Target, a cyclophilin-like domain-containing protein from Alicyclobacillus: MPRTIELGEDALTIRLSGLTSIAAFKRKIVIPYKFIANVDTAAPNLQSLIRLGGTSIGDIQDGHFWHGEDWYFLSYEHPDKVISLTLNDYYIGDRLYKVIVVGVDSHQDMKAMIEAKLDHH

Starting design, a 94-residue minibinder: LSERLDEVFEEIEELLLEILESMDDDEDDDWEAILNDPERKEKFNEVWQIVRERISEEDVEELQEAVKENPGDPTAVLKLSILEDVKEYYEKLQ

Predicted structure:
């Protein structure tokens, strides 16, 4: 699987592998639940984003994008089979990431599991 | 893609993965900052040598045609993207 989401006690971990991790140049993203404002199962409309590097061909997105001072990480092949995380005050390095979208199997079940973690905080 | 070209990409991918695995999880994912490290820069130069010596213009055209014929095939799309990024970052290192 090119992407997995692992639900820890205080944070979720997104792991990328194979060509997907190499093309996006990102292997792992750890997001404490306190930074997650919302979870959705479809990619938002992000037509105004500027690609830093990585892949944007057809529906395939894999990499880092920016608009203004905000950053976005997109990694999916099917925009309706994703987990989309809206974030508050979450930084990778000195970049503020506003939305992270990753394609996963069983995305509806994953949304429910993430929401269960968010409910206690 | 031909078996030869697949094997060339496996070598490129292994070297790029070594660079990626050497990074801390909270480092900036900016190629310029990443390649300031001498060991990572040396590995990237190895990737470029493989691309220059073993990937012809005809190979790139073959990959581009594969993407046009099946733009939903993530393997061909990601390989083409990797080549384009490698060439772009090599030019920045000059």
């Amino acid at each position: 699987m090119p992407r997995t989401i692992e639900l820890g006690e205080d944070a979720l971990t997104i792991r990328l592998s194979g060509l997907t991790s190499i093309a996006a140049f990102k292997r792992k993203i750890v997001i404490p639940y306190k930074f997650i404002a919302n979870v959705d199962t479809a990619a938002p409309n992000l037509q105004s984003l500027i690609r830093l590097g990585g892949t944007s061909i057809g529906d395939i997105q894999d990499g880092h994008f920016w608009h203004g001072e905000d950053w976005y990480f997109l990694s999916y092949e099917h925009p309706d089979k994703v987990i989309s995380l809206t974030l508050n005050d979450y930084y990778i390095g000195d970049r503020l990431y506003k939305v992270i979208v990753v394609g996963v199997d069983s995305h509806q079940d994953m949304k429910a599991m993430i929401e269960a973690k968010l409910d206690h905080h | 893609l031909s078996e030869r070209l697949d094997e060339v990409f496996e070598e490129i991918e292994e070297l790029l993965l070594e660079i990626l695995e050497s990074m801390d999880d909270d480092e900036d994912d900016d190629w310029e900052a990443i390649l300031n490290d001498p060991e990572r820069k040396e590995k990237f130069n190895e990737v470029w040598q493989i691309v220059r010596e073993r990937i012809s213009e005809e190979d790139v055209e073959e990959l581009q045609e594969a993407v046009k014929e099946n733009p939903g095939d993530p393997t061909a799309v990601l390989k083409l993207s990797i080549l384009e990024d490698v060439k772009e970052y090599y030019e920045k290192l000059q």

The site comprised a largely nonpolar target helix (L19 to A24), the adjoining F25 and basic K26, R27 and K28, and nearby strands and loops bearing G54, T55, I57, I60 and D62. Binder helices 1 and 5 met the target helix, helix 5 also reached the strands, and the loop after helix 1 lay beside the basic residues. All structures and outcomes below came from computational prediction, not from experiment. Each step was made on, and compared with, the best design so far, called the parent. Changed positions always refer to the binder.

Step 1 combined D to W at position 29, T to Y at position 75 and K to N at position 79. D29 had formed a salt bridge with target K26 and touched target H64, while the other two lay against target L19. The variant scored level with the parent, which was kept. W29 contacted target L52, H64, W71 and R95 and hydrogen-bonded to H64 and Y97, perhaps offsetting the lost salt bridge. Y75 and N79 remained on target L19.

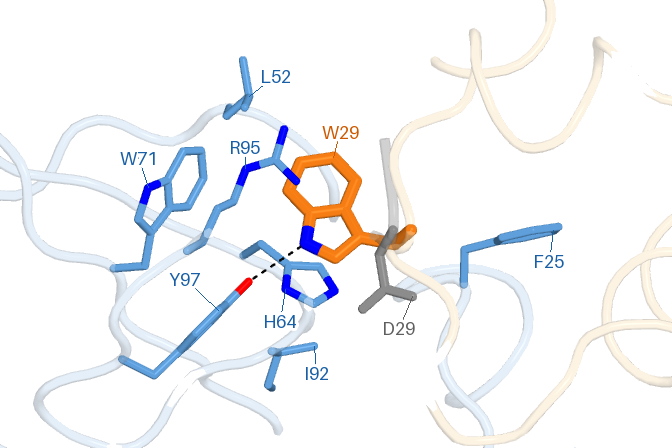
D to W at position 29, with the old side chain gray, the new one orange and target residues, including L52, H64, W71, R95 and Y97, blue. Dashes in these pictures mark polar contacts in a single prediction; some don't hold up in repeat predictions, and the text doesn't count them.

Step 2 changed only T to F at position 75, beside target L19. This was predicted to weaken binding. The ring still met L19, but binder D25 lost its packing against target K28 and binder D29 its salt bridge to target K26. The local contacts did not explain the decline.

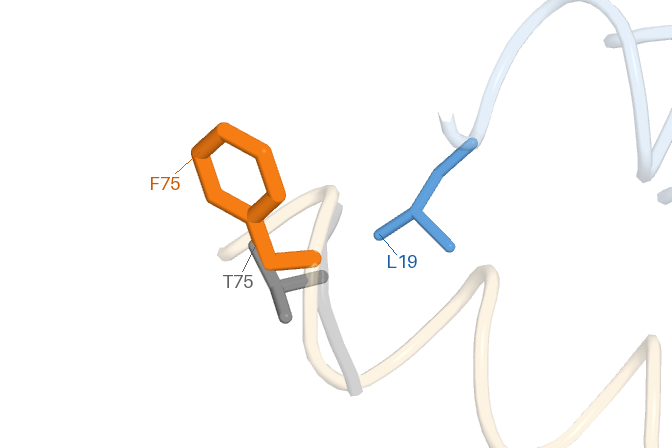
T to F at position 75, beside target L19.

In step 3, K to M at position 79 altered another neighbor of target L19. The change was predicted to be tolerated, without benefit, and was not retained. M79 also rested on target L19, suggesting that this contact did not require a positive charge.

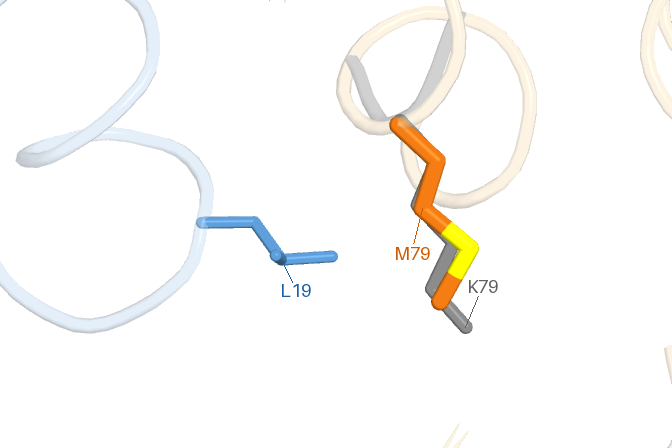
K to M at position 79, with target L19.

Step 4 introduced E to K at position 13, M to Q at position 23 and I to L at position 82. The old residues had touched target L19 and I22, target F25, and target I22 and A23, respectively. The variant scored far below the parent. K13 kept its neighbors, Q23 exchanged target F25 for a hydrogen bond from its backbone to target R27, and L82 only grazed target I22. Binder I19 also left target F25. Reduced nonpolar packing and the charge reversal were both plausible causes.

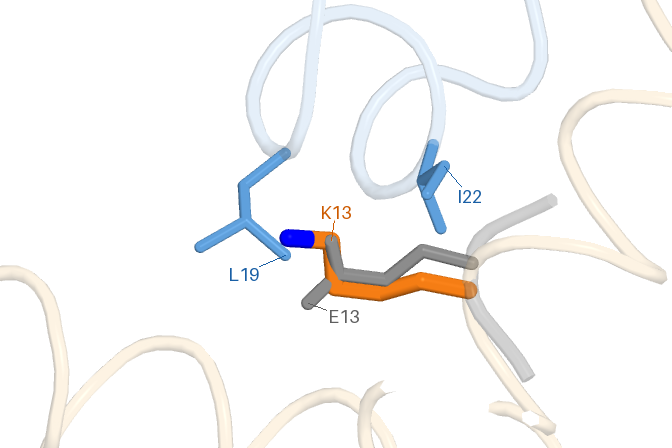
E to K at position 13, with target L19 and I22.

Step 5 comprised G to I at position 72, V to L at position 77 and D to E at position 85. G72 had scarcely reached target I60, V77 had sat against target I57 and I60, and D85 had hydrogen-bonded to the backbone of target G54. The result was inferior by the score. The binder adopted a different pose, with I72 on target S56 and I57, L77 on target F65, and E85 touching target F25 and pairing with target R95. The larger side chains may collectively have fitted the original arrangement poorly.

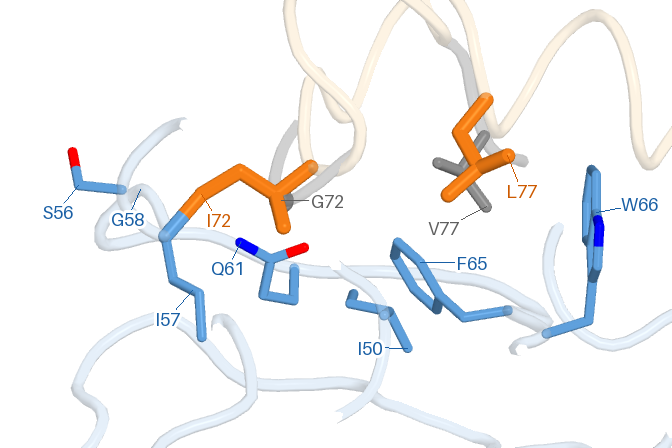
V to L at position 77 and G to I at position 72, with the old binder laid onto the new pose near target S56, I57 and F65.

Step 6 changed L to E at position 20, where leucine had contacted target S21, F25, K26 and R27. This was predicted to diminish binding severely, and the binder could no longer be placed with confidence. Despite the basic residues nearby, the position probably needed a nonpolar group against the target's F25 ring, where burying a carboxylate would be costly.

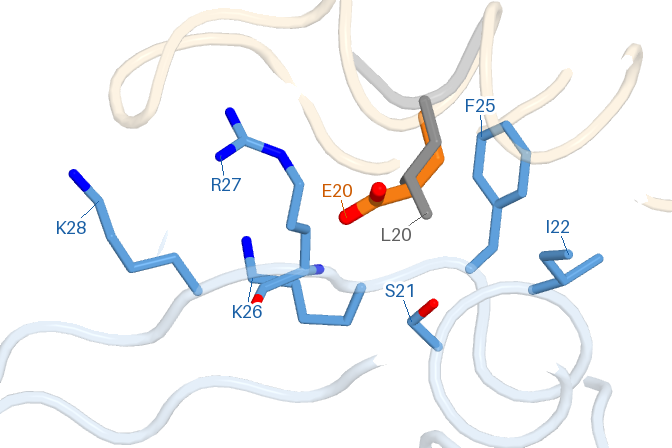
L to E at position 20, with the variant laid onto the parent's pose near target S21, F25, K26 and R27.

Step 7 brought together L to A at position 20, D to N at position 28 and D to Q at position 85. L20 had occupied the patch around target F25, D28 had lain near the like-charged target D94, and D85 had bonded to target G54. The combination scored below the parent. N28 hydrogen-bonded to target D94 and Q85 preserved the bond to target G54, but A20 reached only target F25, and binder L78 and I82 lost target A23. The lost packing seemingly outweighed any polar gains.

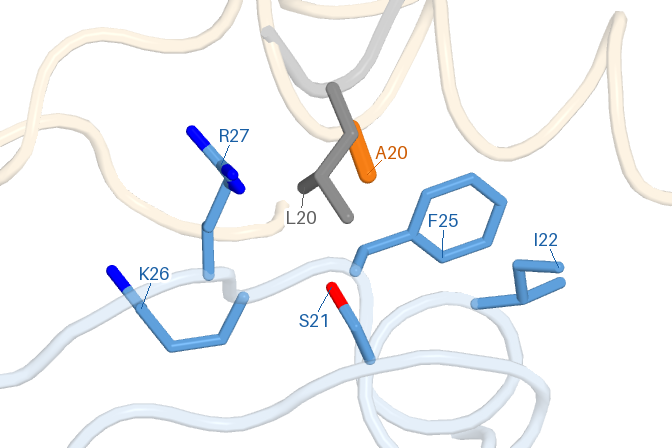
L to A at position 20, with target S21, I22, F25, K26 and R27.

In step 8, L to E at position 78 replaced a side chain lying among target L19, A23, T55 and D62. It was predicted to be highly damaging. E78 retained packing only with target L19 and came close to the acidic target D62 and E77, so charge repulsion likely compounded the loss of nonpolar contact.

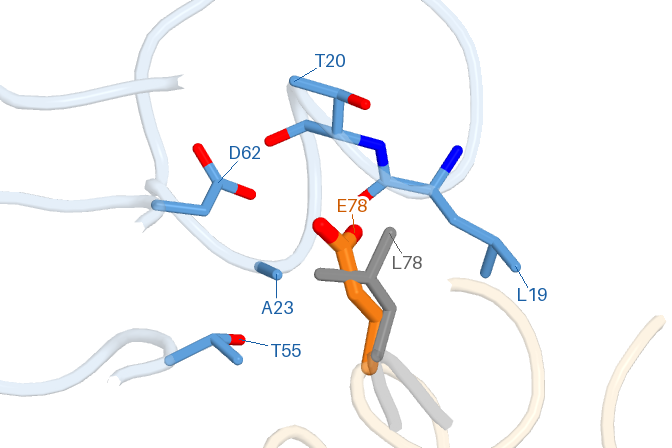
L to E at position 78, with target L19, A23, T55 and D62.

Step 9 joined E to K at position 27, D to W at position 29 and D to S at position 85. E27 had brushed target K26 and I92, D29 had engaged target K26 and H64, and D85 had bonded to target G54. Predicted binding was essentially unchanged, and the parent stood. K27 had no persistent partner, W29 lay against target L52 and H64, and S85 hardly met target G54. As in step 1, aromatic packing may have compensated for lost polar contacts.

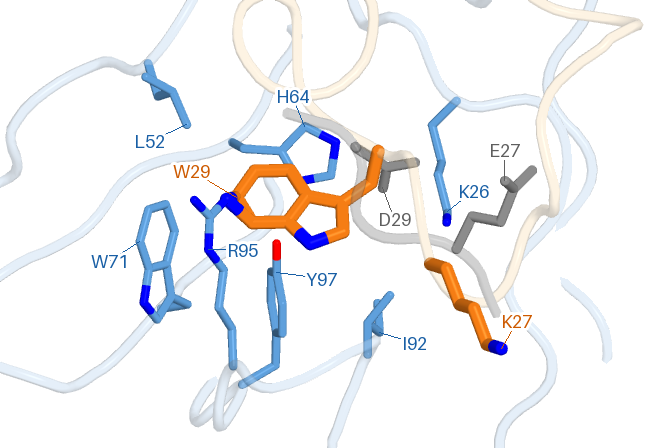
D to W at position 29 and E to K at position 27, with target K26, L52, H64 and I92.

Step 10 made three changes: L to W at position 16, L to Q at position 17 and D to N at position 85. L16 had rested on target I22, which L17 only grazed, and D85 had bonded to target G54. By the score, the variant was greatly inferior. In a shifted pose, W16 touched target I22 and F25 and hydrogen-bonded to target S21, Q17 brushed target G18, and N85 bonded to the backbone of target I22 and A23. Binder I19 and L20 both lost target F25, possibly displaced by the bulky indole, although its effect was not isolated.

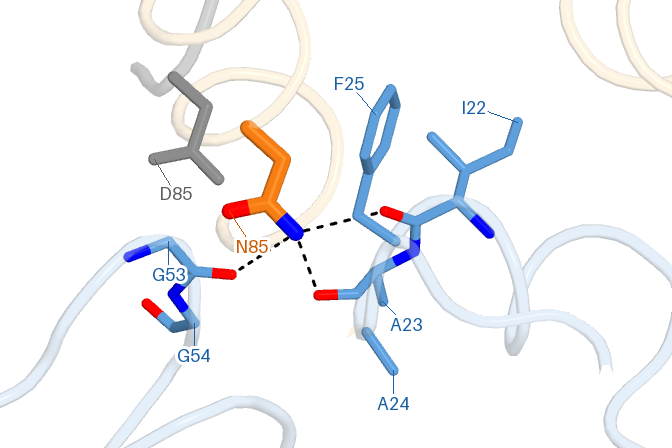
D to N at position 85, with target I22, A23 and G54.

Step 11 was E to R at position 13, a residue lying against target L19 and I22. The design fell far below the parent in score, and no reliable binding pose emerged. Together with step 4, this suggested that a long, positive side chain was unsuitable here, though the glutamate's packing contacts did not reveal why.

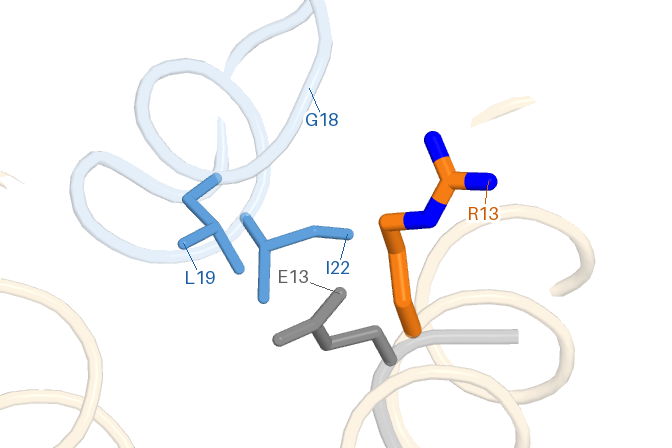
E to R at position 13, with target G18, L19 and I22.

Step 12 was L to M at position 17, where leucine had made only marginal contact with target I22. The change was predicted to strengthen binding, and this variant became the parent. M17 settled against target I22, presumably because its flexible, unbranched chain reached that nonpolar surface more easily.

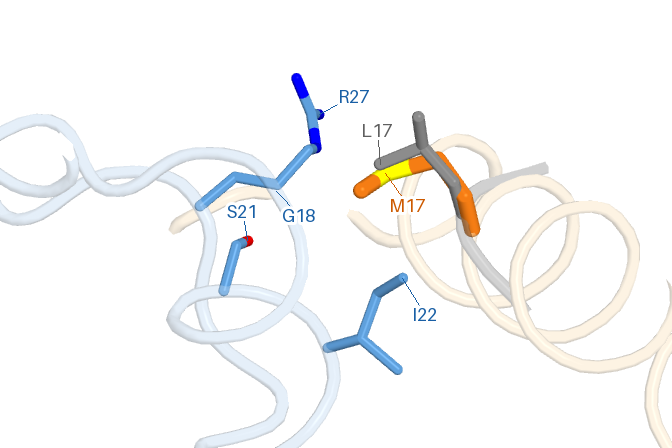
L to M at position 17, with target G18, S21, I22 and R27.

Step 13 changed D to A at position 30, which had formed a salt bridge with target R95. The variant scored about the same as the parent and was not adopted. A30 touched target F25, and binder D28 now paired with target R95, while binder D29 lost its salt bridge to target K26. The acidic loop appeared able to redistribute its contacts at little cost.

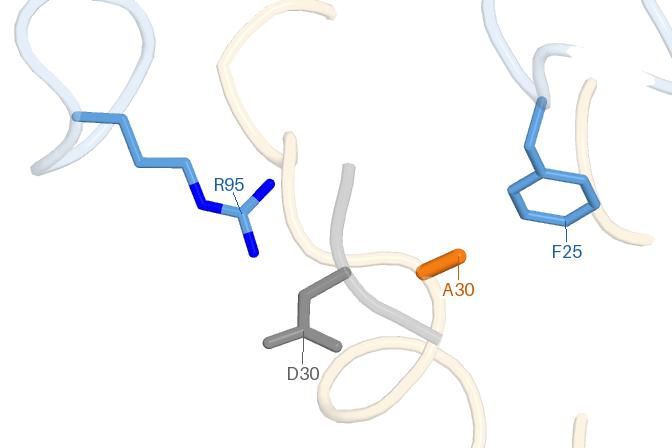
D to A at position 30, with target F25 and R95.

Step 14 combined M to S at position 17, E to D at position 21 and P to V at position 74. These residues had contacted target I22, R27 and E77, respectively. The set was predicted to be advantageous and was carried forward. S17 only skimmed target I22 and R27, but D21 formed a salt bridge with target R27, and V74 touched target I60 as well as E77. The new ion pair and nonpolar contact may have more than repaid the loss of methionine packing, although no single change could be credited.

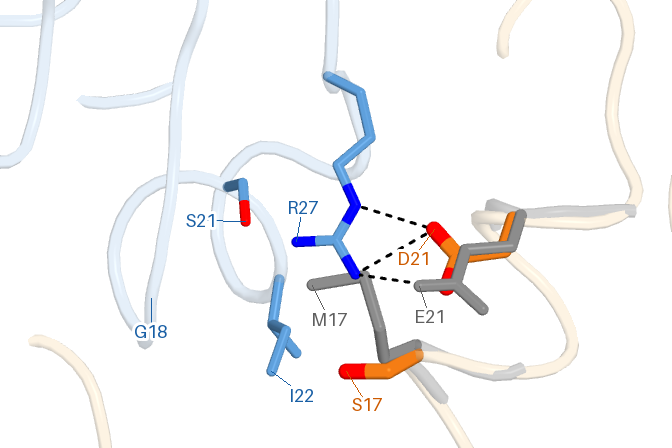
M to S at position 17 and E to D at position 21, with target I22 and R27.

Step 15 introduced D to E at position 26, D to V at position 28 and D to S at position 85. In the parent, D26 had grazed target I92 and G93, and D28 target I92 and R95. D85 had paired with target R51, touched target G53 and bonded to target G54. Together the changes were predicted to boost binding, giving a new parent. E26 had no stable contact, V28 lay on target I92, and S85 kept the bond to the target G54 backbone. Binder L16 gained target F25 as binder M23 left it, and binder D29 bonded to the target R27 backbone. Valine plausibly suited its nonpolar partner better than aspartate had, but the contributions could not be separated.

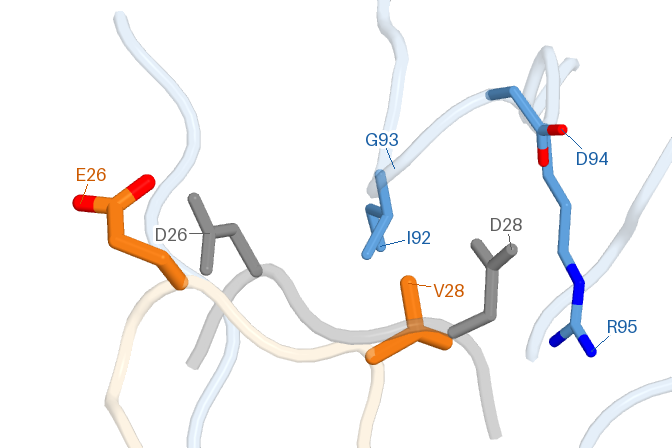
D to V at position 28 and D to E at position 26, with target I92, G93, D94 and R95.

In step 16, I to V at position 82 shortened a side chain resting on target I22 and A23. The variant scored below the parent. V82 kept both partners but perhaps filled the space less completely. Among other rearrangements, binder L16 lost target F25 and binder V28 lost target I92.

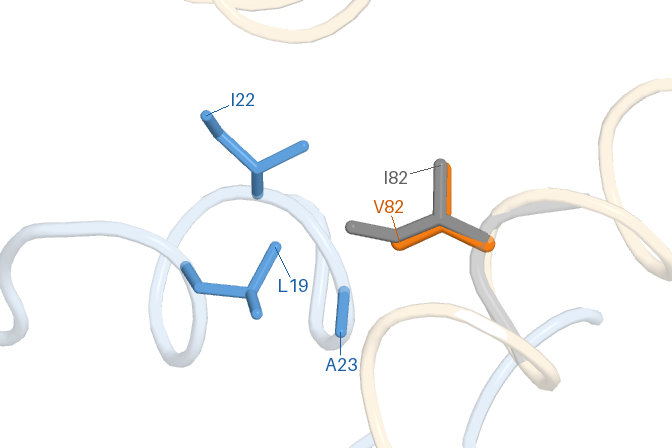
I to V at position 82, with target L19, I22 and A23.

Step 17 comprised L to M at position 1, K to L at position 43 and S to A at position 81. Only S81 had consistently touched the target, hydrogen-bonding to its T55. The combination was predicted to weaken binding. M1 and L43 made no lasting target contact, and A81 still touched target T55 but lacked the hydrogen bond. The missing hydroxyl was the likeliest cause, though it was not tested alone.

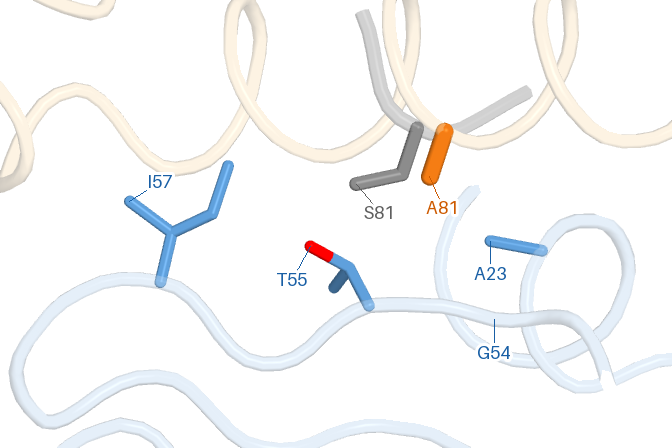
S to A at position 81, with target A23, G54, T55 and I57.

The best design overall was that of step 15, which scored far above the start and had a confidently predicted interface. It differed from the start by carrying S17, D21, E26, V28, V74 and S85.

Final sequence: LSERLDEVFEEIEELLSEILDSMDDEEVDDWEAILNDPERKEKFNEVWQIVRERISEEDVEELQEAVKENPGDVTAVLKLSILESVKEYYEKLQ

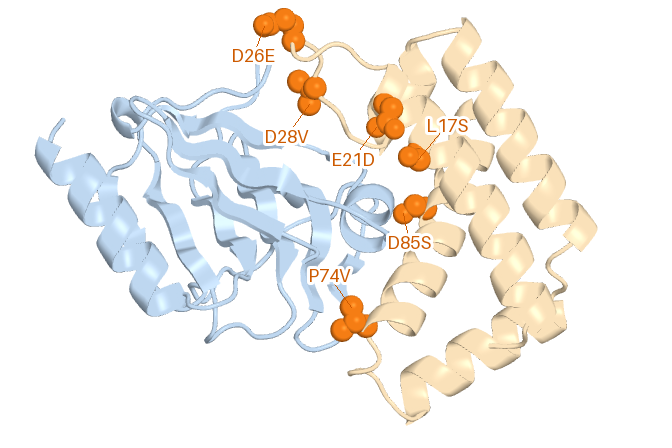
The final complex, with the target pale blue, the binder pale orange and side chains that differ from the start as orange spheres.

Overall, the predictions favored a binder that covered target L19, I22, A23 and F25 with closely fitting nonpolar side chains. Leucine at binder positions 20 and 78 and isoleucine at 82 had the clearest support, and binder L16, I19, W31 and I34 surrounded target F25. Around this core, the favored design placed valines at 74 and 77 against target I60, and at 28 against target I92. It met the target's K26, R27, K28 and R95 with aspartates at 29, 21, 25 and 30, respectively, and used serines at 81 and 85 to hydrogen-bond to target T55 and the G54 backbone. Several of these choices were supported only in combination, and positions 17, 29, 30 and 79 accepted varied chemistry.

The predictions most clearly disfavored glutamate at 20 or 78 and a basic residue in place of binder E13, followed by valine at 82 and phenylalanine at 75. Combined changes also argued, less directly, against added bulk at 16, 72 or 77, alanine at 20, and removal of the hydroxyl at 81.